# A nanobody at the surface of a plant peptidylprolyl isomerase

The starting design was a nanobody (VHH) that could not be placed with confidence on its target, a peptidylprolyl isomerase from green plants. All structures and effects on binding here were computed by a structure prediction model, so they are presumably sensible estimates but not measurements.

Target sequence: MGQPNGKKATPGKQVMVSYTGKLQKNGEVFDSNKNGFNFLLGVGQVIKGWDVGVNGMRIGDKRKLTIPPSMGYGARGAGGDIPPNAWLTFDVKLLDVK

Starting nanobody: QVQLVETGGGLVQPGGSLRLSCTASGFTVGYSIMNWVRQAPGKGLEWLSGIDDLDGSTYYADSVKGRFTISRDNAKNTLYLQMNSLQPDDTAVYFCAKPFSFVSRWTLFISNMYYWGQGTQVTVSS

The predicted pose of the binder on its target:
Amino acid sequence: MGQPNGKKATPGKQVMVSYTGKLQKNGEVFDSNKNGFNFLLGVGQVIKGWDVGVNGMRIGDKRKLTIPPSMGYGARGAGGDIPPNAWLTFDVKLLDVK
Amino acid sequence: QVQLVETGGGLVQPGGSLRLSCTASGFTVGYSIMNWVRQAPGKGLEWLSGIDDLDGSTYYADSVKGRFTISRDNAKNTLYLQMNSLQPDDTAVYFCAKPFSFVSRWTLFISNMYYWGQGTQVTVSS
């Protein structure tokens, strides 16, 4: 649970998160950033599941995102690390909103 | 291990052209967003261009739009930057770079770049 009056992540704002991403099927971590990952929310800089799932978080909030393939990497997968039709889970903490 | 090696830099006269190459190993170029970044003497890093991993859409900073072209050859696992109409202000060390993250589709934020090449020097002078 984040700060009740913290800045809110809304479309068009630059946000910074920390996260750990895992394949749902076996819990294998495929990506992690604990220092801060920056993106513009709601404009497709990240997978669809993130644009949806980070929207509305306040600074300090933690969310667990479960992302179906249609909002992730679909049937194509990614780089051999994310197989076709993978469901993904992310633990995400909102660090900053600018 | 991910490695990026830039080549193709050198001395060129104003108005000239160069093509930079970035040969990648440890990952497939076509499955990652790839970027070019430069650092002029005594200046900070400047993002120049990116190419996404989905449909190959390209993006450019205003300072190079129309003069520079990013491309890739997935069979050679190599990223390119064609630089035309070079000016003295283009003098810099040029880097290819990529984010670590699989969540990014593309990024203009240098702070998200994790893997970097050693750089190649481009000098534009008479």

Residues are numbered sequentially along each chain, not by an antibody scheme. Each step made one or more substitutions in the reference, meaning the best design up to that point, and was judged against it.

## The CDR2 and CDR3 loops

The first step, D53S/F102L/L108D, improved the modelled interface greatly and became the reference. The nanobody now had a defined pose. In CDR3, Leu102 lay against target Phe30, Asp31 and Asp81, with backbone hydrogen bonds to Asp31 and Tyr73, while binder Asp108 hydrogen-bonded to target Gln45. In CDR2, Ser53 made a backbone hydrogen bond to target Arg76. Because the substitutions arrived together, none could be credited alone.

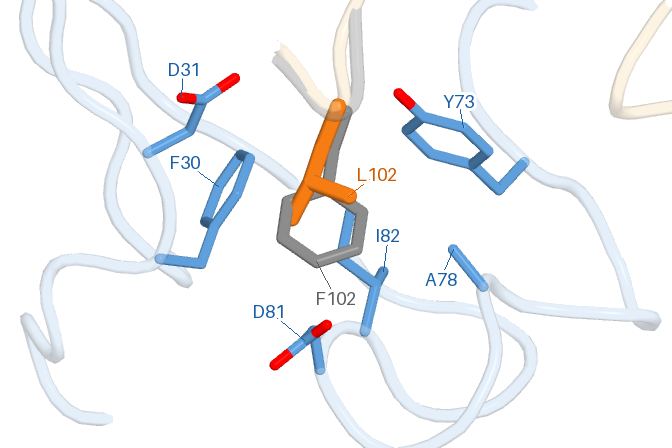
F102L near target Phe30, Asp31, Tyr73 and Asp81, with the old side chain gray, the new one orange and target residues blue. Only one of the repeated predictions is pictured each time, with dashes for its possible hydrogen bonds; the description keeps to bonds found in a majority of the models.

L102H/W106H/N112F was predicted to be strongly deleterious and was dropped. All three positions had touched the target: besides the Leu102 contacts, binder Trp106 had rested on target Gln45, and binder Asn112 on target Phe37 and Asn38, with a hydrogen bond to the latter's backbone. A phenylalanine side chain cannot make that bond, but with no reliable pose the damage could not be apportioned.

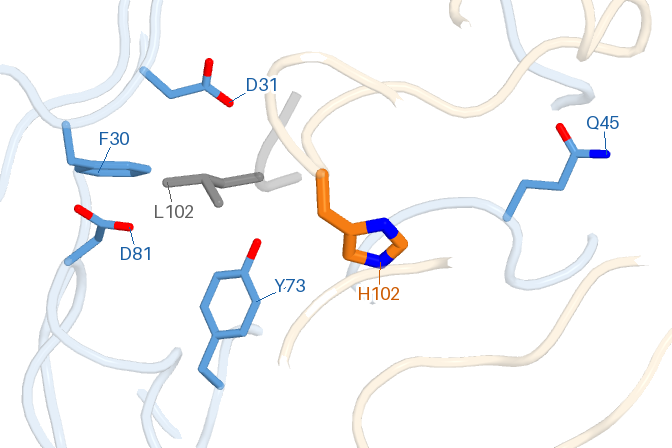
L102H, laid onto the reference pose, near target Phe30, Asp31, Tyr73 and Asp81.

With D108T/F109R, predicted affinity decreased sharply, and the pose became uncertain. Binder Phe109 had packed against target Gln14, Asn38 and Phe39, and arginine put a flexible, charged chain in place of that ring. Threonine may also have given up the hydrogen bond from binder Asp108 to target Gln45.

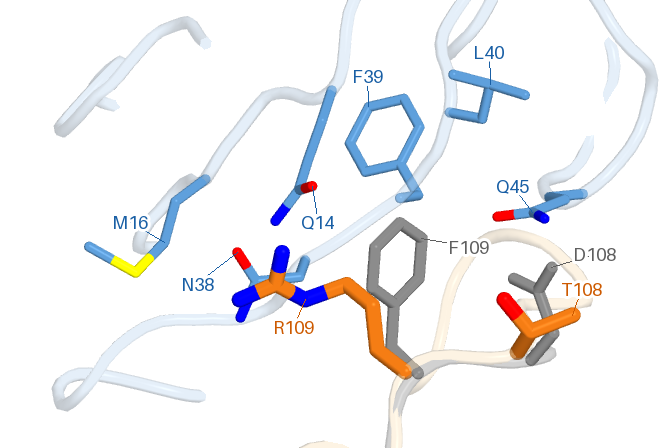
D108T/F109R, laid onto the reference pose, near target Gln14, Asn38, Phe39 and Gln45.

The modelled interface deteriorated severely with L54D, so the reference stood. Binder Leu54 had only grazed target Arg76, and an aspartate beside an arginine might seem attractive, yet the variant could not be placed reliably. That faint contact did not explain so large a loss.

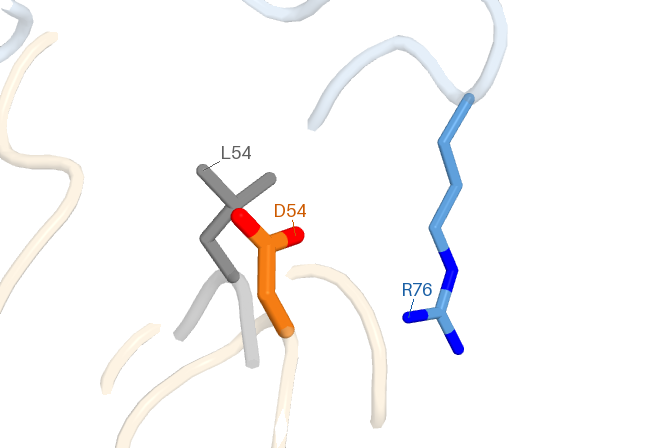
L54D in CDR2, shown with target Arg76.

R105N caused a large decrease in predicted affinity and left no dependable pose. Binder Arg105 had paired backbone to backbone with target Gln45 and lain against Val46 and Ile47. Asparagine has the same backbone, so the likelier loss was arginine's long aliphatic stem, which can cover hydrophobic neighbours as a short amide cannot.

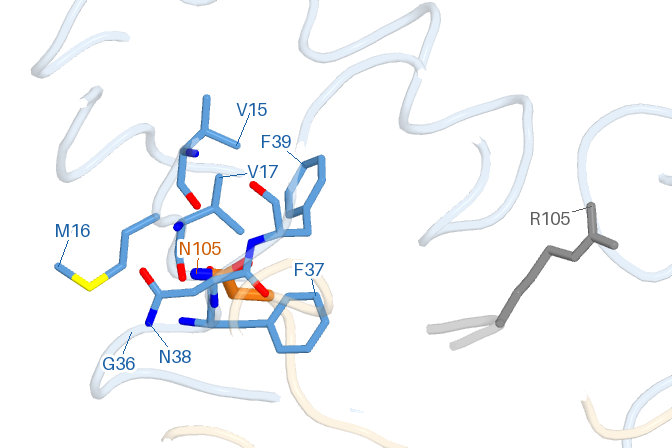
R105N, laid onto the reference pose, with target Val15 to Val17 and Gly36 to Phe39.

F109L was predicted to be deleterious and was not kept. Leucine still met target Asn38 but no longer reached Gln14 or Phe39, suggesting that hydrophobicity without the ring's size and shape was insufficient. Other contacts shifted too: binder Val103 lost its backbone hydrogen bond to target Asp31, and binder Ser104 let go of target Phe37 and Gln45.

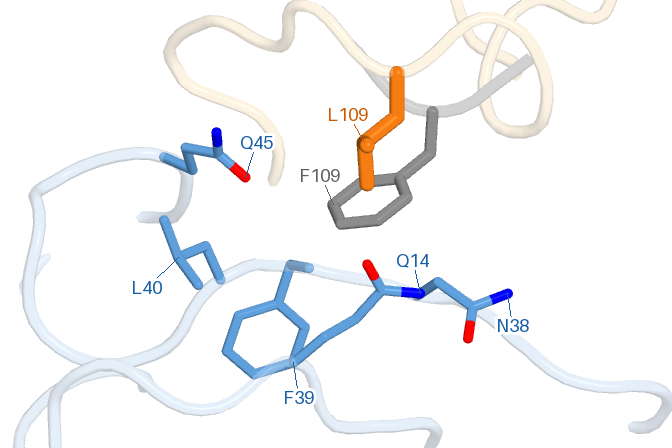
F109L beside target Gln14, Asn38 and Phe39.

Predicted affinity increased with F100S, which was carried into the reference. Binder Phe100 had merely brushed target Asp31 and Ser32, and serine made no lasting contact. A backbone hydrogen bond to target Arg76 appeared at binder Leu54 and disappeared at binder Gly30, while CDR3 shed some contacts. Removing a bulky, little-used ring may have let the loops settle differently, though the contacts gave no clear reason.

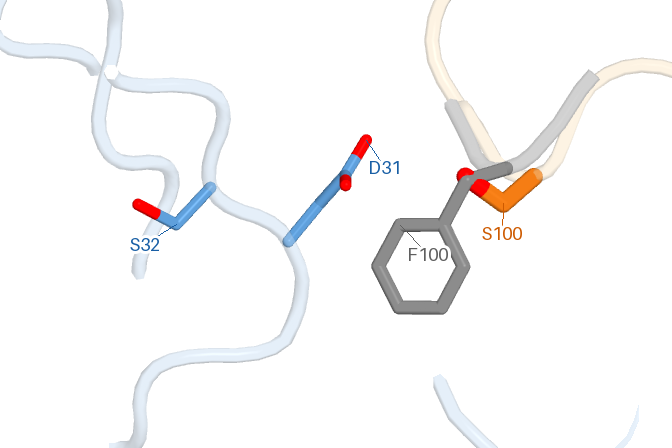
F100S beside target Asp31 and Ser32.

## The middle of CDR3

L102Y/T107Q made the modelled interface deteriorate greatly. Binder Tyr102 nevertheless kept the backbone hydrogen bonds, added packing on target Phe30, Ala78 and Ile82, and hydrogen-bonded to Asp81. Binder Gln107 stayed marginal, like the threonine before it, and binder Val103 lost contact with target Tyr19. The contacts did not account for the decline, a reminder that touching more of the target need not make a better design.

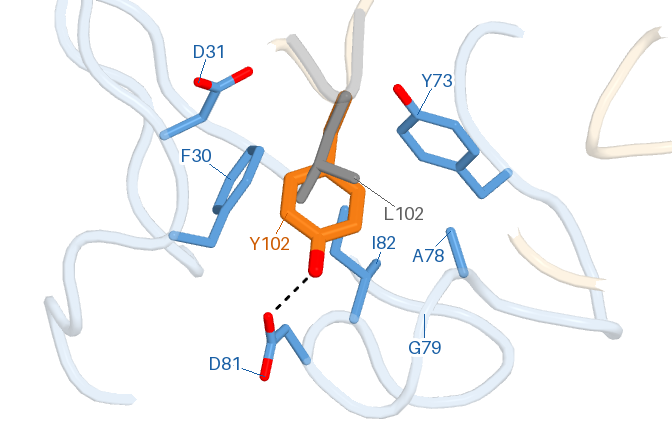
L102Y among target Phe30, Asp31, Tyr73, Ala78, Asp81 and Ile82.

The single substitution F109K was predicted to be highly deleterious. No trustworthy pose remained once lysine replaced the ring that had covered target Gln14, Asn38 and Phe39. Together with the leucine result, this suggested that the patch favored a broad, flat, nonpolar partner and tolerated a flexible cation especially poorly.

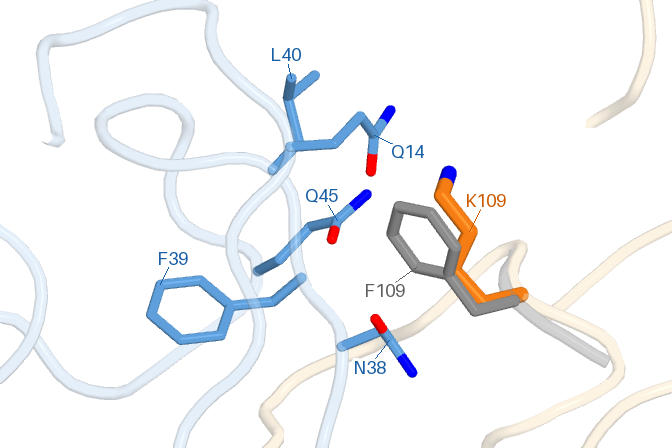
F109K with target Gln14, Asn38, Phe39 and Leu40.

Predicted affinity decreased steeply for T107Q/D108T/F109I. Binder Ile109 reached only target Asn38, as leucine had, while binder Thr108 lost the hydrogen bond to target Gln45, and binder Gln107 made only glancing contacts. The hydrogen bond from binder Ser111 to target Asn38 also vanished. Several losses probably added up, and the reference was unchanged.

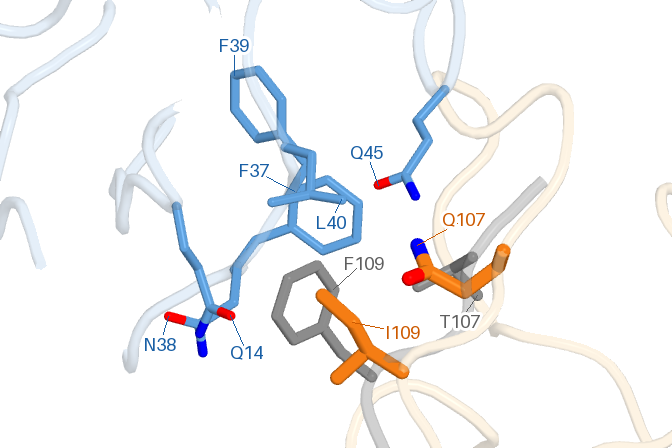
T107Q and F109I near target Gln14, Phe37, Asn38, Phe39 and Gln45.

Under S101H/R105D/F109Y, the modelled interface deteriorated drastically and the nanobody had no settled placement. Binder Ser101 had hydrogen-bonded to target Tyr19 and touched Phe37, where histidine may have been too large. Aspartate shortened binder residue 105 and reversed its charge, while tyrosine added a hydroxyl at 109. This combination could not show whether tyrosine alone would be tolerated.

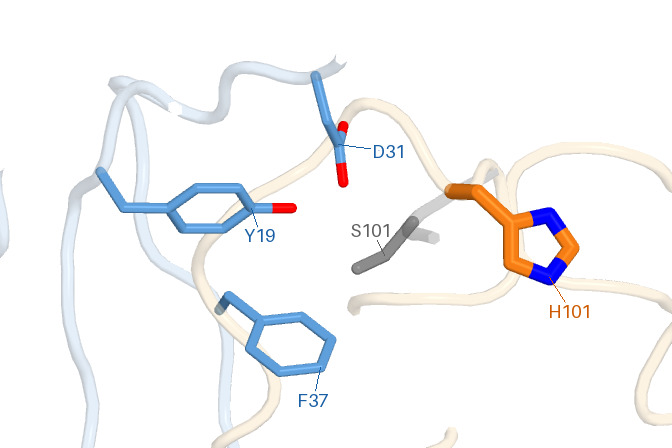
S101H, laid onto the reference pose, near target Tyr19, Asp31 and Phe37.

## The target loops around Arg76 and Gln45

L54D, now made in the reference carrying Ser100, was predicted to be about neutral and was not adopted. Binder Asp54 formed a salt bridge with target Arg76 in place of leucine's backbone hydrogen bond, and binder Val103 lost target Tyr19. Exposed salt bridges often gain little because both charges must shed water. The same substitution had been severely deleterious in the model with Phe100, so its effect apparently depended on the background.

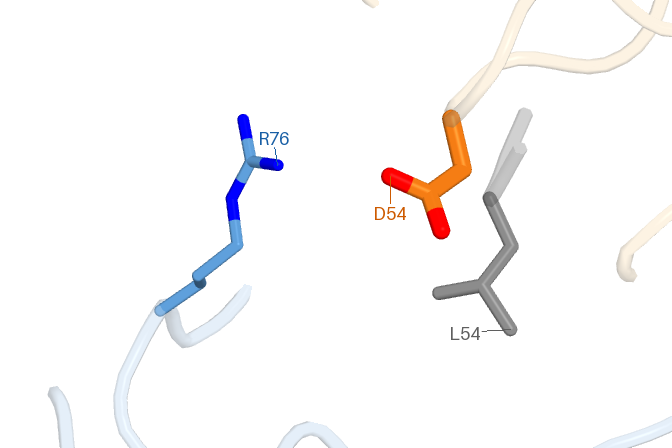
L54D beside target Arg76.

W106F was predicted to be beneficial and gave the next reference. Phenylalanine preserved both the packing on target Gln45 and the backbone pairing with it, so neither required the larger indole. Binder Ser104 regained target Phe37, whereas binder Val103 lost target Tyr19 and Phe37, and binder Ser53 lost its bond to target Arg76. These exchanges left the gain unexplained.

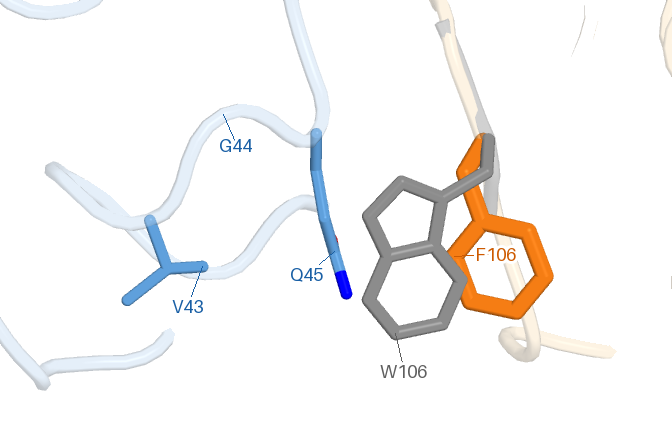
W106F beside target Val43, Gly44 and Gln45.

With S53W, predicted affinity decreased, and serine was retained. Where binder Ser53 had only skimmed target Arg76, tryptophan packed against Tyr73 and Arg76, and backbone hydrogen bonds to that arginine returned at binder positions 53 and 30. The bulky ring may have carried a cost that these added contacts did not reveal.

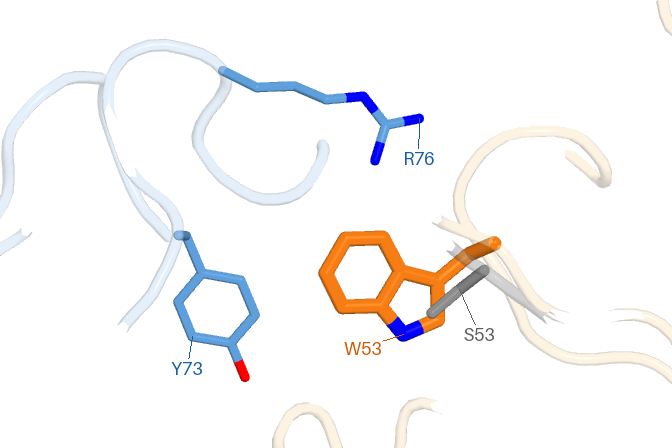
S53W beside target Tyr73 and Arg76.

The modelled interface improved with I33A/F106W, which became the reference. Restored binder Trp106 met target Gln45 as before, and neither isoleucine nor alanine at binder position 33 touched the target steadily. Nearby, binder Tyr31 gained target Ala78 and Gly79, and binder Ser53 recovered its bond to target Arg76, although binder Leu102 stopped packing on target Asp31. This design differed from the reference set by F100S only in I33A, so the alanine accounted for the gain over that design, perhaps by letting CDR1 settle closer.

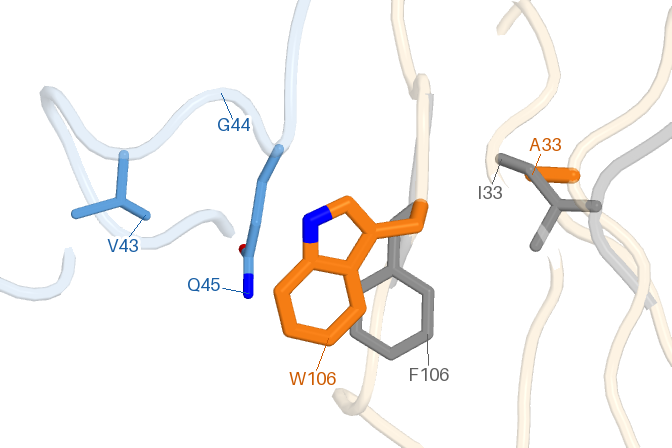
I33A/F106W, shown with target Val43, Gly44 and Gln45.

Y31F left predicted affinity essentially unchanged, and tyrosine stayed. Binder Phe31 still lay against target Arg76, Ala78 and Gly79, missing only Gly77. The ring therefore seemed to matter more than its hydroxyl.

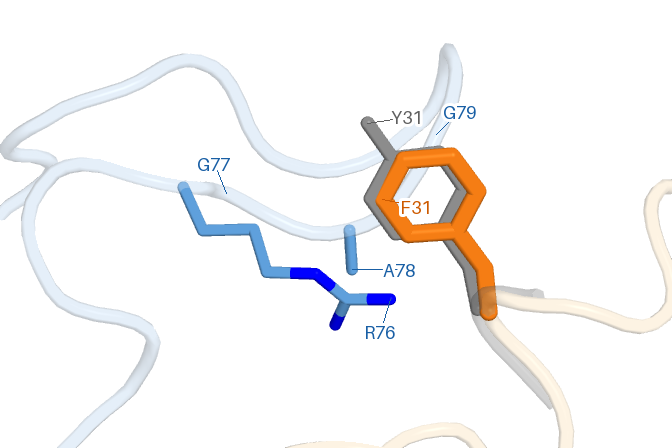
Y31F against target Arg76, Gly77, Ala78 and Gly79.

## The whole interface

The best design of the series carried I33A/D53S/F100S/F102L/L108D. Its modelled interface was greatly improved over the start and was predicted with confidence.

Final nanobody: QVQLVETGGGLVQPGGSLRLSCTASGFTVGYSAMNWVRQAPGKGLEWLSGIDSLDGSTYYADSVKGRFTISRDNAKNTLYLQMNSLQPDDTAVYFCAKPSSLVSRWTDFISNMYYWGQGTQVTVSS

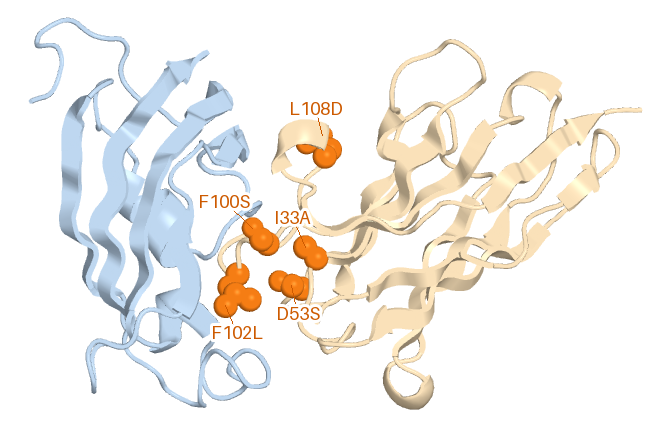
The whole final complex, with the target pale blue, the binder pale orange and side chains that differ from the start as orange spheres.

The predictions favored an interface carried mainly by CDR3. Binder Leu102 packed on target Phe30, Asp81 and Ile82, and binder Val103, never varied, sat among target Phe37, Ile47, Trp50 and Phe90. Backbone hydrogen bonds tied this loop to target Asp31, Gln45, Ile47 and Tyr73. The clearest side-chain preferences were for a long arginine at binder position 105, over target Val46 and Ile47, and phenylalanine at 109, over target Gln14, Asn38 and Phe39. Binder position 106 accepted phenylalanine or tryptophan. Small polar binder residues supplied further hydrogen bonds, though none was tested alone: Ser101 to target Tyr19, Asp108 to target Gln45, and Ser111 and Asn112 to target Asn38.

Around that core, the predictions favored small binder residues at 33, 53 and 100, and accepted either tyrosine or phenylalanine at 31. They argued against aliphatic or positively charged replacements at 109, a short polar residue at 105 and tryptophan at 53, while aspartate at 54 was neutral at best. Rings at 102 appeared only in poorer designs, though always alongside other differences. Above all, they favored preserving the fit of CDR3 over adding bulk for extra contact.